Scientist: The surface this binder covers on the endoribonuclease YbeY spans exposed strands, a neighbouring helix and several loops, mixing hydrophobic and acidic side chains.

The target sequence: MPTSENDSIEIIDEQNVYKIDHACLLISINRILEHQQVAEAELSIVLLDNAAIHQWNRDTLEHDFPTDVITFALNDPDFPRGNNRLEGELLVSVEMAVQLSKEVGWAVEQECTLYVLHGILHLLGYDDLNEADQLKMRKKEREVLLHLGIHPNPQDDRWAGL

The starting minibinder, 73 residues long: QFTYPPYGTGSESDEDGGPRLVWVTAEDLLRMARDVEARAHESPHAPTIARRLRNLHRRALRADARRAARRAQ

Predicted complex (target, then binder):
């Protein structure tokens, strides 16, 4: 399926904590969608600092803390993956990615890619509400990251136990 | 050795702390936008958030229309 002709992926950069190469991120997103066999996507990726995403959490979800990614799903939850159009907006904290990438030992861009991938998997119907679903999500994230040539640091415990 | 999930560390909310997946109706998005606009003086982020919510509202309406058209076939 041709993904590049559908110009439906937008990166909206509203932070100055770290200079993200938007073209590289867009390439990664298209490869994720192709790997997951998504025919069409209308996705917006909003890059934020911690203060901004904290305010989003507070204003829309009544949570008073920053987070790494918030996913607004516009897909119809009653029409699963047979619908070839993915629709949503991902709010990603680049500042959180800077902080966590230092702790786990990889690039800021790799951490941001993980946050975006996590949001895309949510839009595709993956969940993490229980331990079994969390394991499935983590395994799929690892599979897709490896497809992109992204290899977690062996000391990164987020991937321990497979 | 401490492990962070790809989410932030919001340990006290829904208590799961993971990234928030939000299934929202177009009506919810419009309501959220109006609520944020009403409190715009409380946060420098409010105008931007309200604009994004109104954009999401319009996108949700288009998605609803596509689903309705498919069901009418």

Colleague: Every structure and outcome here is computed, and none is measured. Each candidate is built on, and compared with, the best design so far, the template.

Scientist: Does Gln1Glu+Val22Thr+Arg70Ala make a better binder?

Colleague: No, it's predicted to be no different. Strand residue Val22 lies against target Leu61 and Phe72 and pairs with the backbone of Thr71 and Ala73. Threonine only grazes Ala73 in a shifted pose, and the contacts don't explain why that is tolerated.

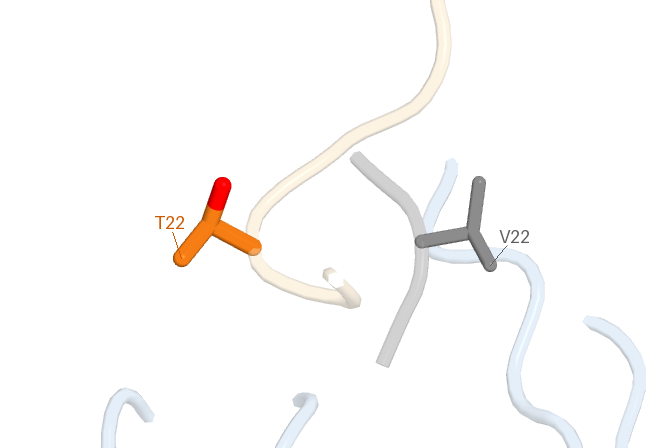
Val22Thr, with the old side chain gray and the new orange; target residues, otherwise blue, are too distant to appear. Only one of the repeated predictions is pictured each time, with dashes for its possible hydrogen bonds; some don't hold up in repeat predictions, and the text doesn't count them.

Scientist: Evaluate Gln1Tyr+Ser43Gln: better, worse or equivalent?

Colleague: Equivalent, as modelled. Binder loop residue 43 adds a hydrogen bond to target Gln55, while position 1 loses a marginal contact with target Asp157.

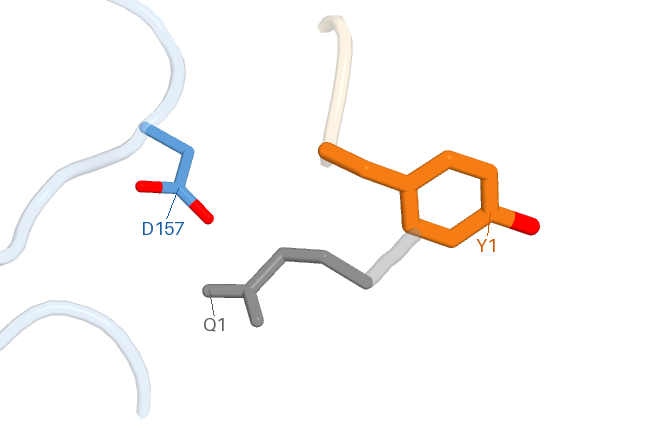
Gln1Tyr, with target Asp157.

Scientist: True or false: Tyr7His+Ile49His binds less tightly than the template.

Colleague: True, by prediction. Binder position 7 loses its hydrogen bond and packing with target His118. In the binder's second helix, His49 gains hydrogen bonds to target Trp56 and Asp59, but these may not repay burying a polar ring.

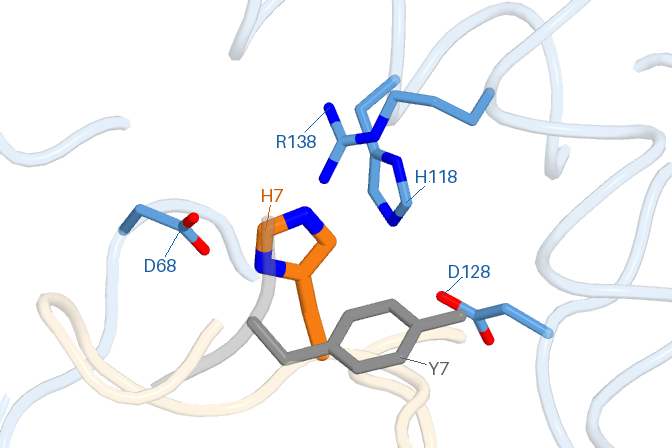
Tyr7His, with target Asp68 and His118.

Scientist: Does Tyr7Ser+Arg20Lys improve binding?

Colleague: No, it's computed as roughly neutral. Binder Lys20 adds a salt bridge to target Asp68. Serine also gives up target His118, which suggests Ile49His is the previous candidate's problem, unless the new bridge compensates here.

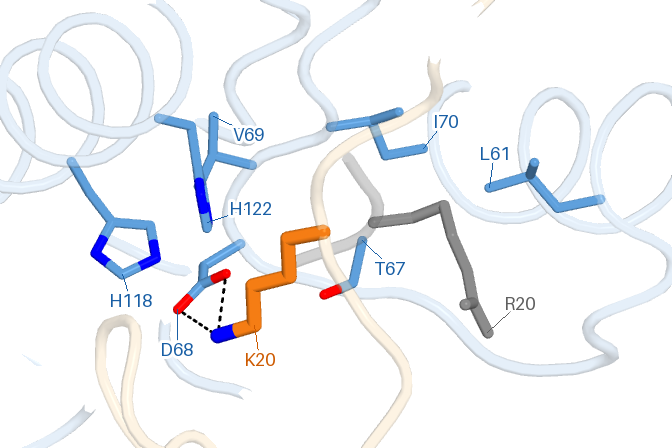
Arg20Lys, with target Asp68 and Val69.

Scientist: What does Ile49Met+Leu56Ala+Arg71Lys do to the interaction?

Colleague: It's predicted to loosen it greatly. Methionine still covers target Gln55 and Trp56, but alanine no longer rests on Phe72 and Glu89, and lysine leaves Asp76 and Phe79. A gap beside target Phe72 is a plausible cause, though it isn't isolated.

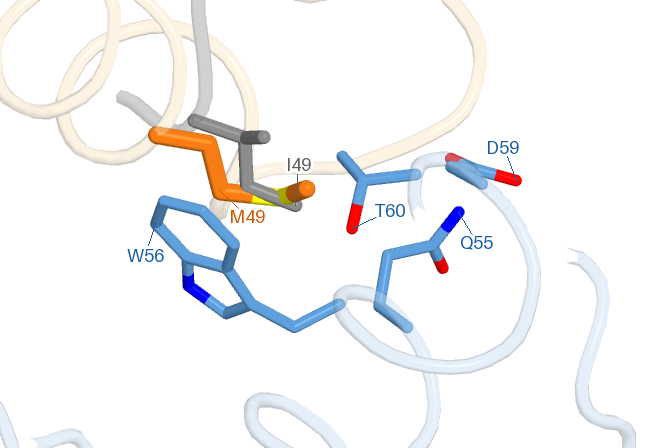
Ile49Met, with target Gln55 and Trp56.

Scientist: Does Thr3Asn+Tyr4Arg+Arg59Leu make a better binder?

Colleague: No, a worse one in the model. From the binder's second helix, Arg59 forms salt bridges with target Glu42 and Glu89 and hydrogen bonds with Ser44 and the backbone of Glu42 and Gly88. Leucine can make none of these. The other new residues find no steady partner.

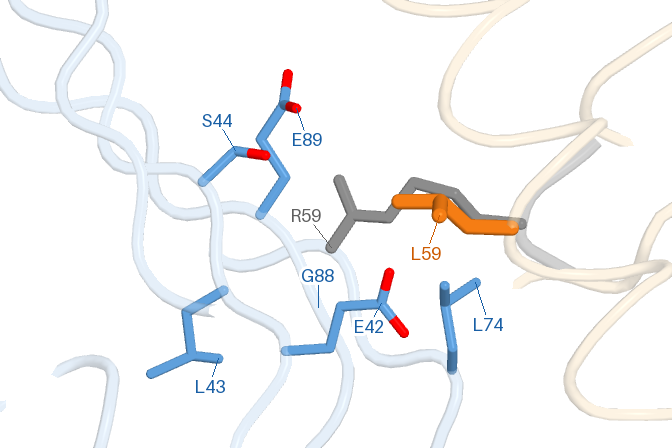
Arg59Leu, with target Glu42, Ser44 and Glu89.

Scientist: How does Pro5Arg+Glu12Lys compare: better, worse or equivalent?

Colleague: Equivalent, by prediction. Neither new charge engages the target. Binder Arg71 also leaves target Asp76 and Phe79, so those contacts look dispensable.

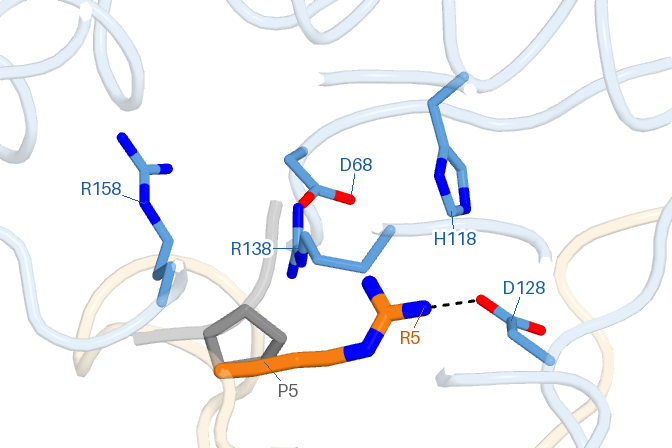
Pro5Arg, with target Arg138 and Arg158.

Scientist: True or false: Asp16Pro+Arg59Ser+Arg67Trp binds less tightly.

Colleague: True, as computed. Serine is too short to sustain the arginine's network around target Glu42 and Glu89. Tryptophan lies against target Asp76 and Phe79 but forfeits the Asp76 salt bridge, and the loop proline makes no lasting contact.

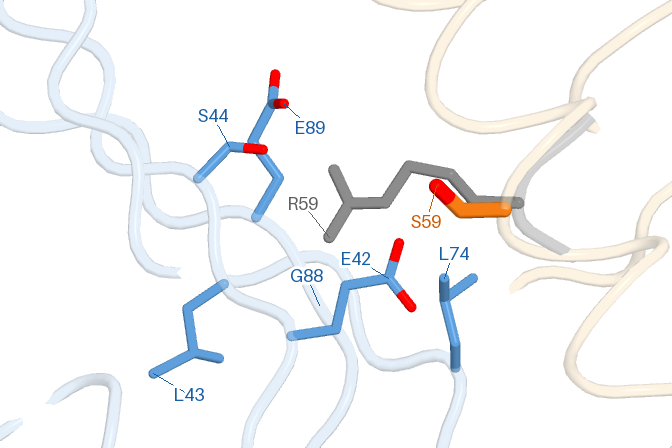
Arg59Ser, with target Glu42, Leu74 and Glu89.

Scientist: Does Tyr4Phe+Asp14Gln improve binding?

Colleague: No, the expected effect is neutral. The new residues merely brush target Asp128 and Gln134, and the old ones contribute little contact either.

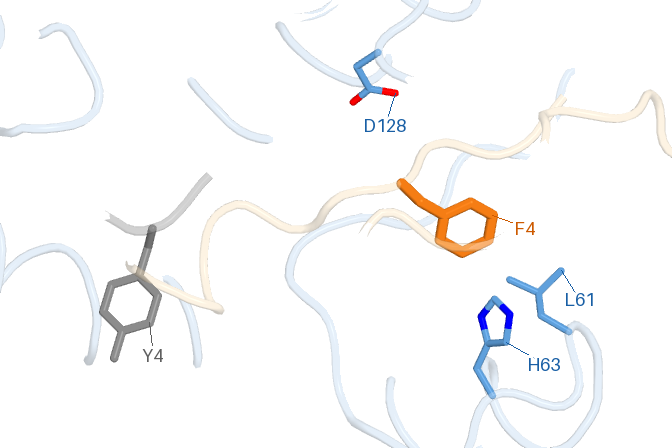
Tyr4Phe, with target Leu61, His63 and Asp128.

Scientist: Say what Pro19Asn+Leu29Phe does to the interaction.

Colleague: It's predicted to tighten it, and this becomes the template. Binder loop residue Asn19 makes a backbone hydrogen bond to target His122. In the first helix, Phe29 settles against target Phe72 and Leu74, where leucine only skims Leu74. Either gain may outweigh the backbone pairing lost at target Thr71 by binder Arg20 and Val22.

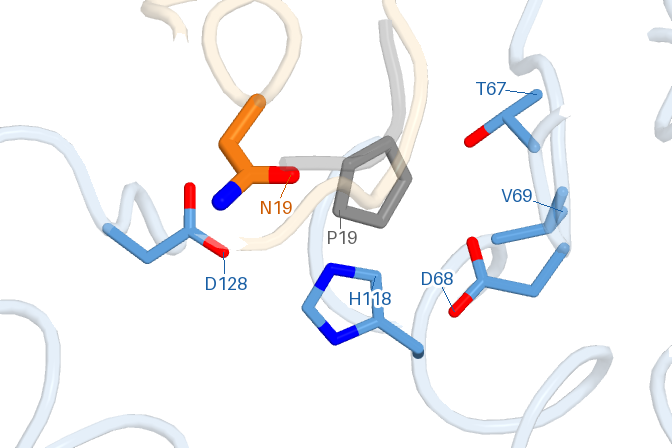
Pro19Asn, with target Asp68, His118 and Asp128.

Scientist: Does Asn19Lys+Arg59Asn make a better binder?

Colleague: No, a far worse one, by prediction. Lysine loses the bond to target His122, and the short, neutral asparagine abandons target Glu42, Ser44, Gly88 and Glu89.

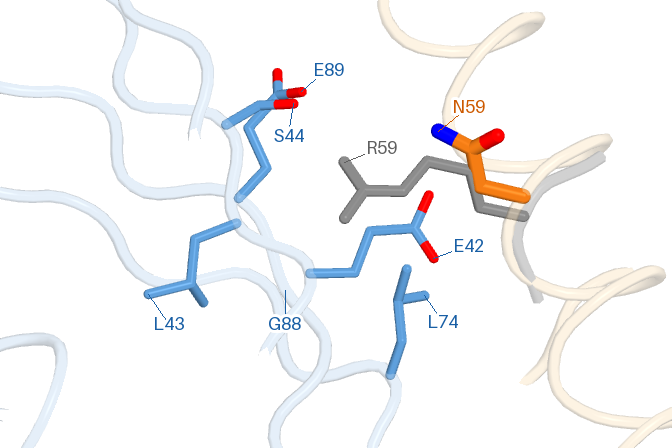
Arg59Asn, with target Glu42, Gly88 and Glu89.

Scientist: Evaluate Tyr7Ile+Arg52Phe+Arg59Ser.

Colleague: Far worse as modelled, with no reliable placement from which to read new contacts. In the template, Tyr7 has no steady partner, while Arg52 rests on target Val46 and Trp56. Both arginines pair with target Glu89, so removing them probably strips away much of the charge complementarity.

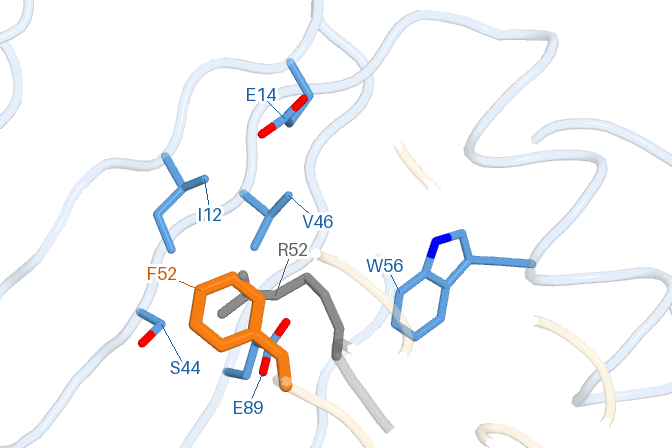
Arg52Phe, with target Val46, Trp56 and Glu89.

Scientist: True or false: Gly10Val+Asn19Gly+Val36Lys binds less tightly.

Colleague: True, in the prediction. Binder strand position 10 trades backbone pairing with target Thr71 for packing against His63, and position 19 switches from target His122 to Asp128. Lysine gains a salt bridge to target Asp59, apparently too little to offset the rearrangement.

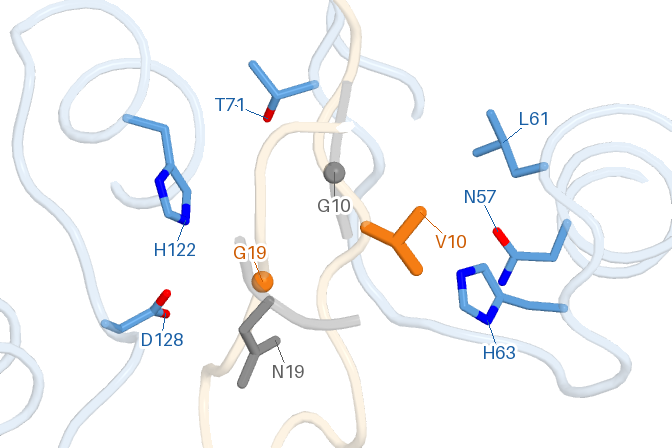
Gly10Val+Asn19Gly, with target His63, Thr71, His122 and Asp128.

Scientist: Does Pro6Val+Ala40Gly+Thr48Asn improve binding?

Colleague: Yes, it's predicted to, and this is now the template. Unlike the proline, binder Val6 nestles against target Leu61 and Phe72. As the pose shifts, binder Pro5 pairs with the backbone of target Ala73, and binder Tyr4 meets target Leu74. Valine's preference for strands may help, but Asn48 also firms up contact with target Glu14, so credit is uncertain. Binder position 40 stays out of contact.

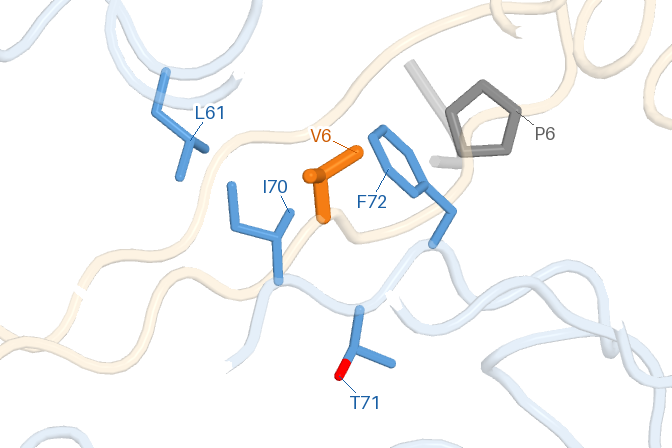
Pro6Val, with target Leu61 and Phe72.

Scientist: What does Thr9Ser+Arg20Tyr+Arg70Ala do?

Colleague: Nothing notable; the modelled interaction holds. Serine keeps backbone pairing with target Val69, and tyrosine stays against target His63 while exchanging Phe65 for Leu61. Alanine drops a salt bridge to target Asp76, which binder Arg71 picks up.

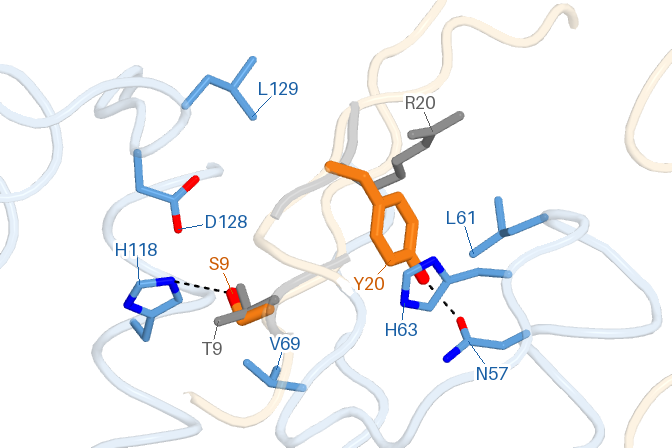
Thr9Ser+Arg20Tyr, with target Leu61, His63 and Val69.

Scientist: Does Ala60Lys+Arg62Met make a better binder?

Colleague: No, it's computed to be worse. In the second helix, lysine reaches target Ala73 and Leu74, but methionine loses the salt bridge to target Glu42. That loss, or a charge crowded beside target Leu74, could be responsible.

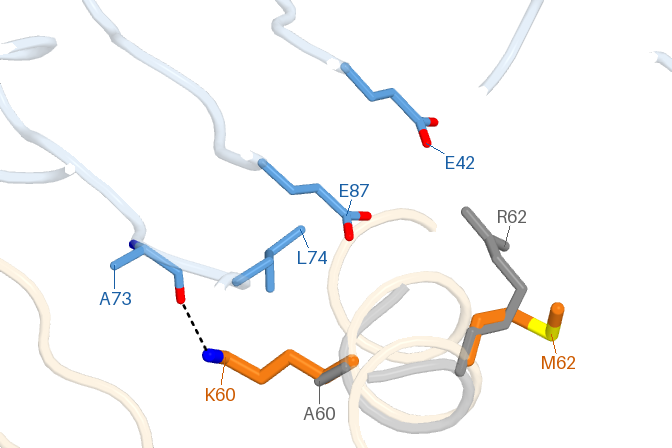
Ala60Lys+Arg62Met, with target Glu42, Ala73 and Leu74.

Scientist: Evaluate Ser11Val+Asp16Tyr+Leu56Met.

Colleague: Equivalent, by prediction. Methionine preserves the leucine's contacts with target Phe72 and Glu89, unlike alanine earlier, and adds Trp56. Valine gains target Leu114, Tyr115 and His118, and tyrosine swaps target Gln134 for Phe65. Why the extra packing brings no benefit is unclear.

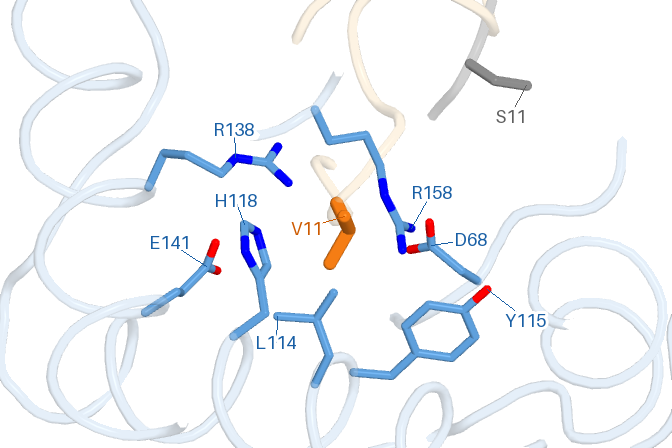
Ser11Val, with target Leu114, Tyr115 and His118.

Scientist: True or false: Thr9Ser+Leu21Arg binds less tightly.

Colleague: False; predicted binding is roughly equal. Serine exchanges pairing with target Val69 for a hydrogen bond to Asp68. Arginine retains the leucine's contact with target Leu129, probably through its long carbon chain, and adds a salt bridge to Asp127.

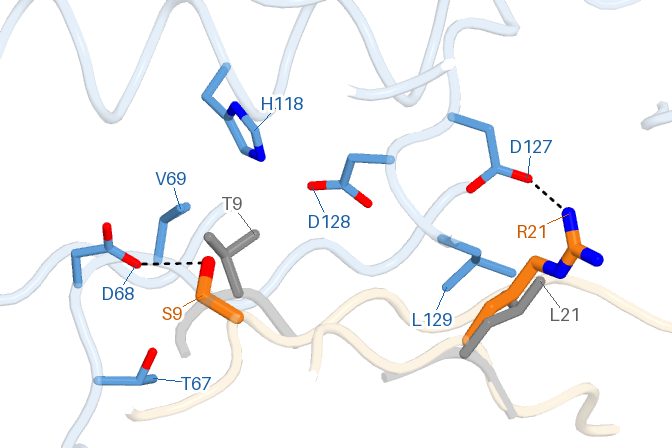
Thr9Ser+Leu21Arg, with target Asp68, Asp127 and Leu129.

Scientist: Does Tyr4Glu+Gly18Pro+Val22Ser improve binding?

Colleague: No, it's expected to make binding worse. The two polar strand replacements let go of target Leu74 and Leu61, and binder Pro5 unpairs from target Ala73. Lost hydrophobic cover is a likely cause, although the new proline, hardly in contact, may also distort its loop.

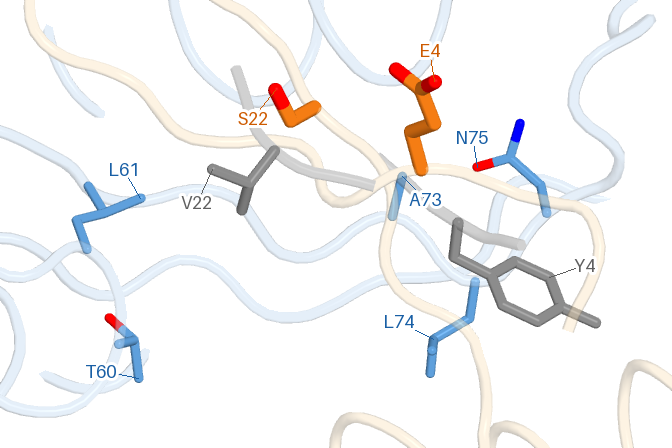
Tyr4Glu+Val22Ser, with target Leu61, Ala73 and Leu74.

Scientist: Which design is best overall?

Colleague: The one carrying Pro6Val+Pro19Asn+Leu29Phe+Ala40Gly+Thr48Asn. It is predicted to bind far better than the start, with a confidently modelled interface.

Its sequence: QFTYPVYGTGSESDEDGGNRLVWVTAEDFLRMARDVEARGHESPHAPNIARRLRNLHRRALRADARRAARRAQ

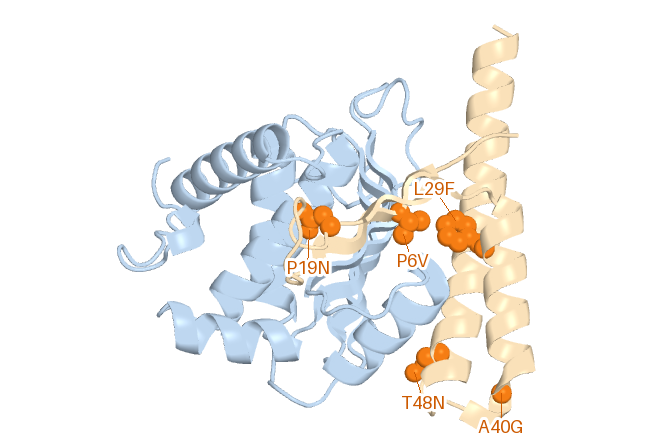
The final complex, with the target pale blue, the binder pale orange and the changed side chains as orange spheres.

Scientist: So what does this target want from a binder?

Colleague: The predictions favor arginine at binder position 59, reaching target Glu42, Ser44 and Glu89, supported by arginines at binder positions 52 and 62. They also favor hydrophobic cover: binder Val6, Phe29 and leucine or methionine at 56 around target Phe72, binder Tyr4 on target Leu74, binder Val22 on target Leu61, and binder Ile49 on target Trp56. Alongside these, the binder's first strand pairs its backbone with target Val69, Thr71 and Ala73.

The predictions disfavor replacing binder Arg59, since every such candidate fares worse. More tentatively, because changes come in groups, they argue against shrinking Leu56, putting histidine at 49, neutralizing Arg62, or making binder positions 4 and 22 more polar together.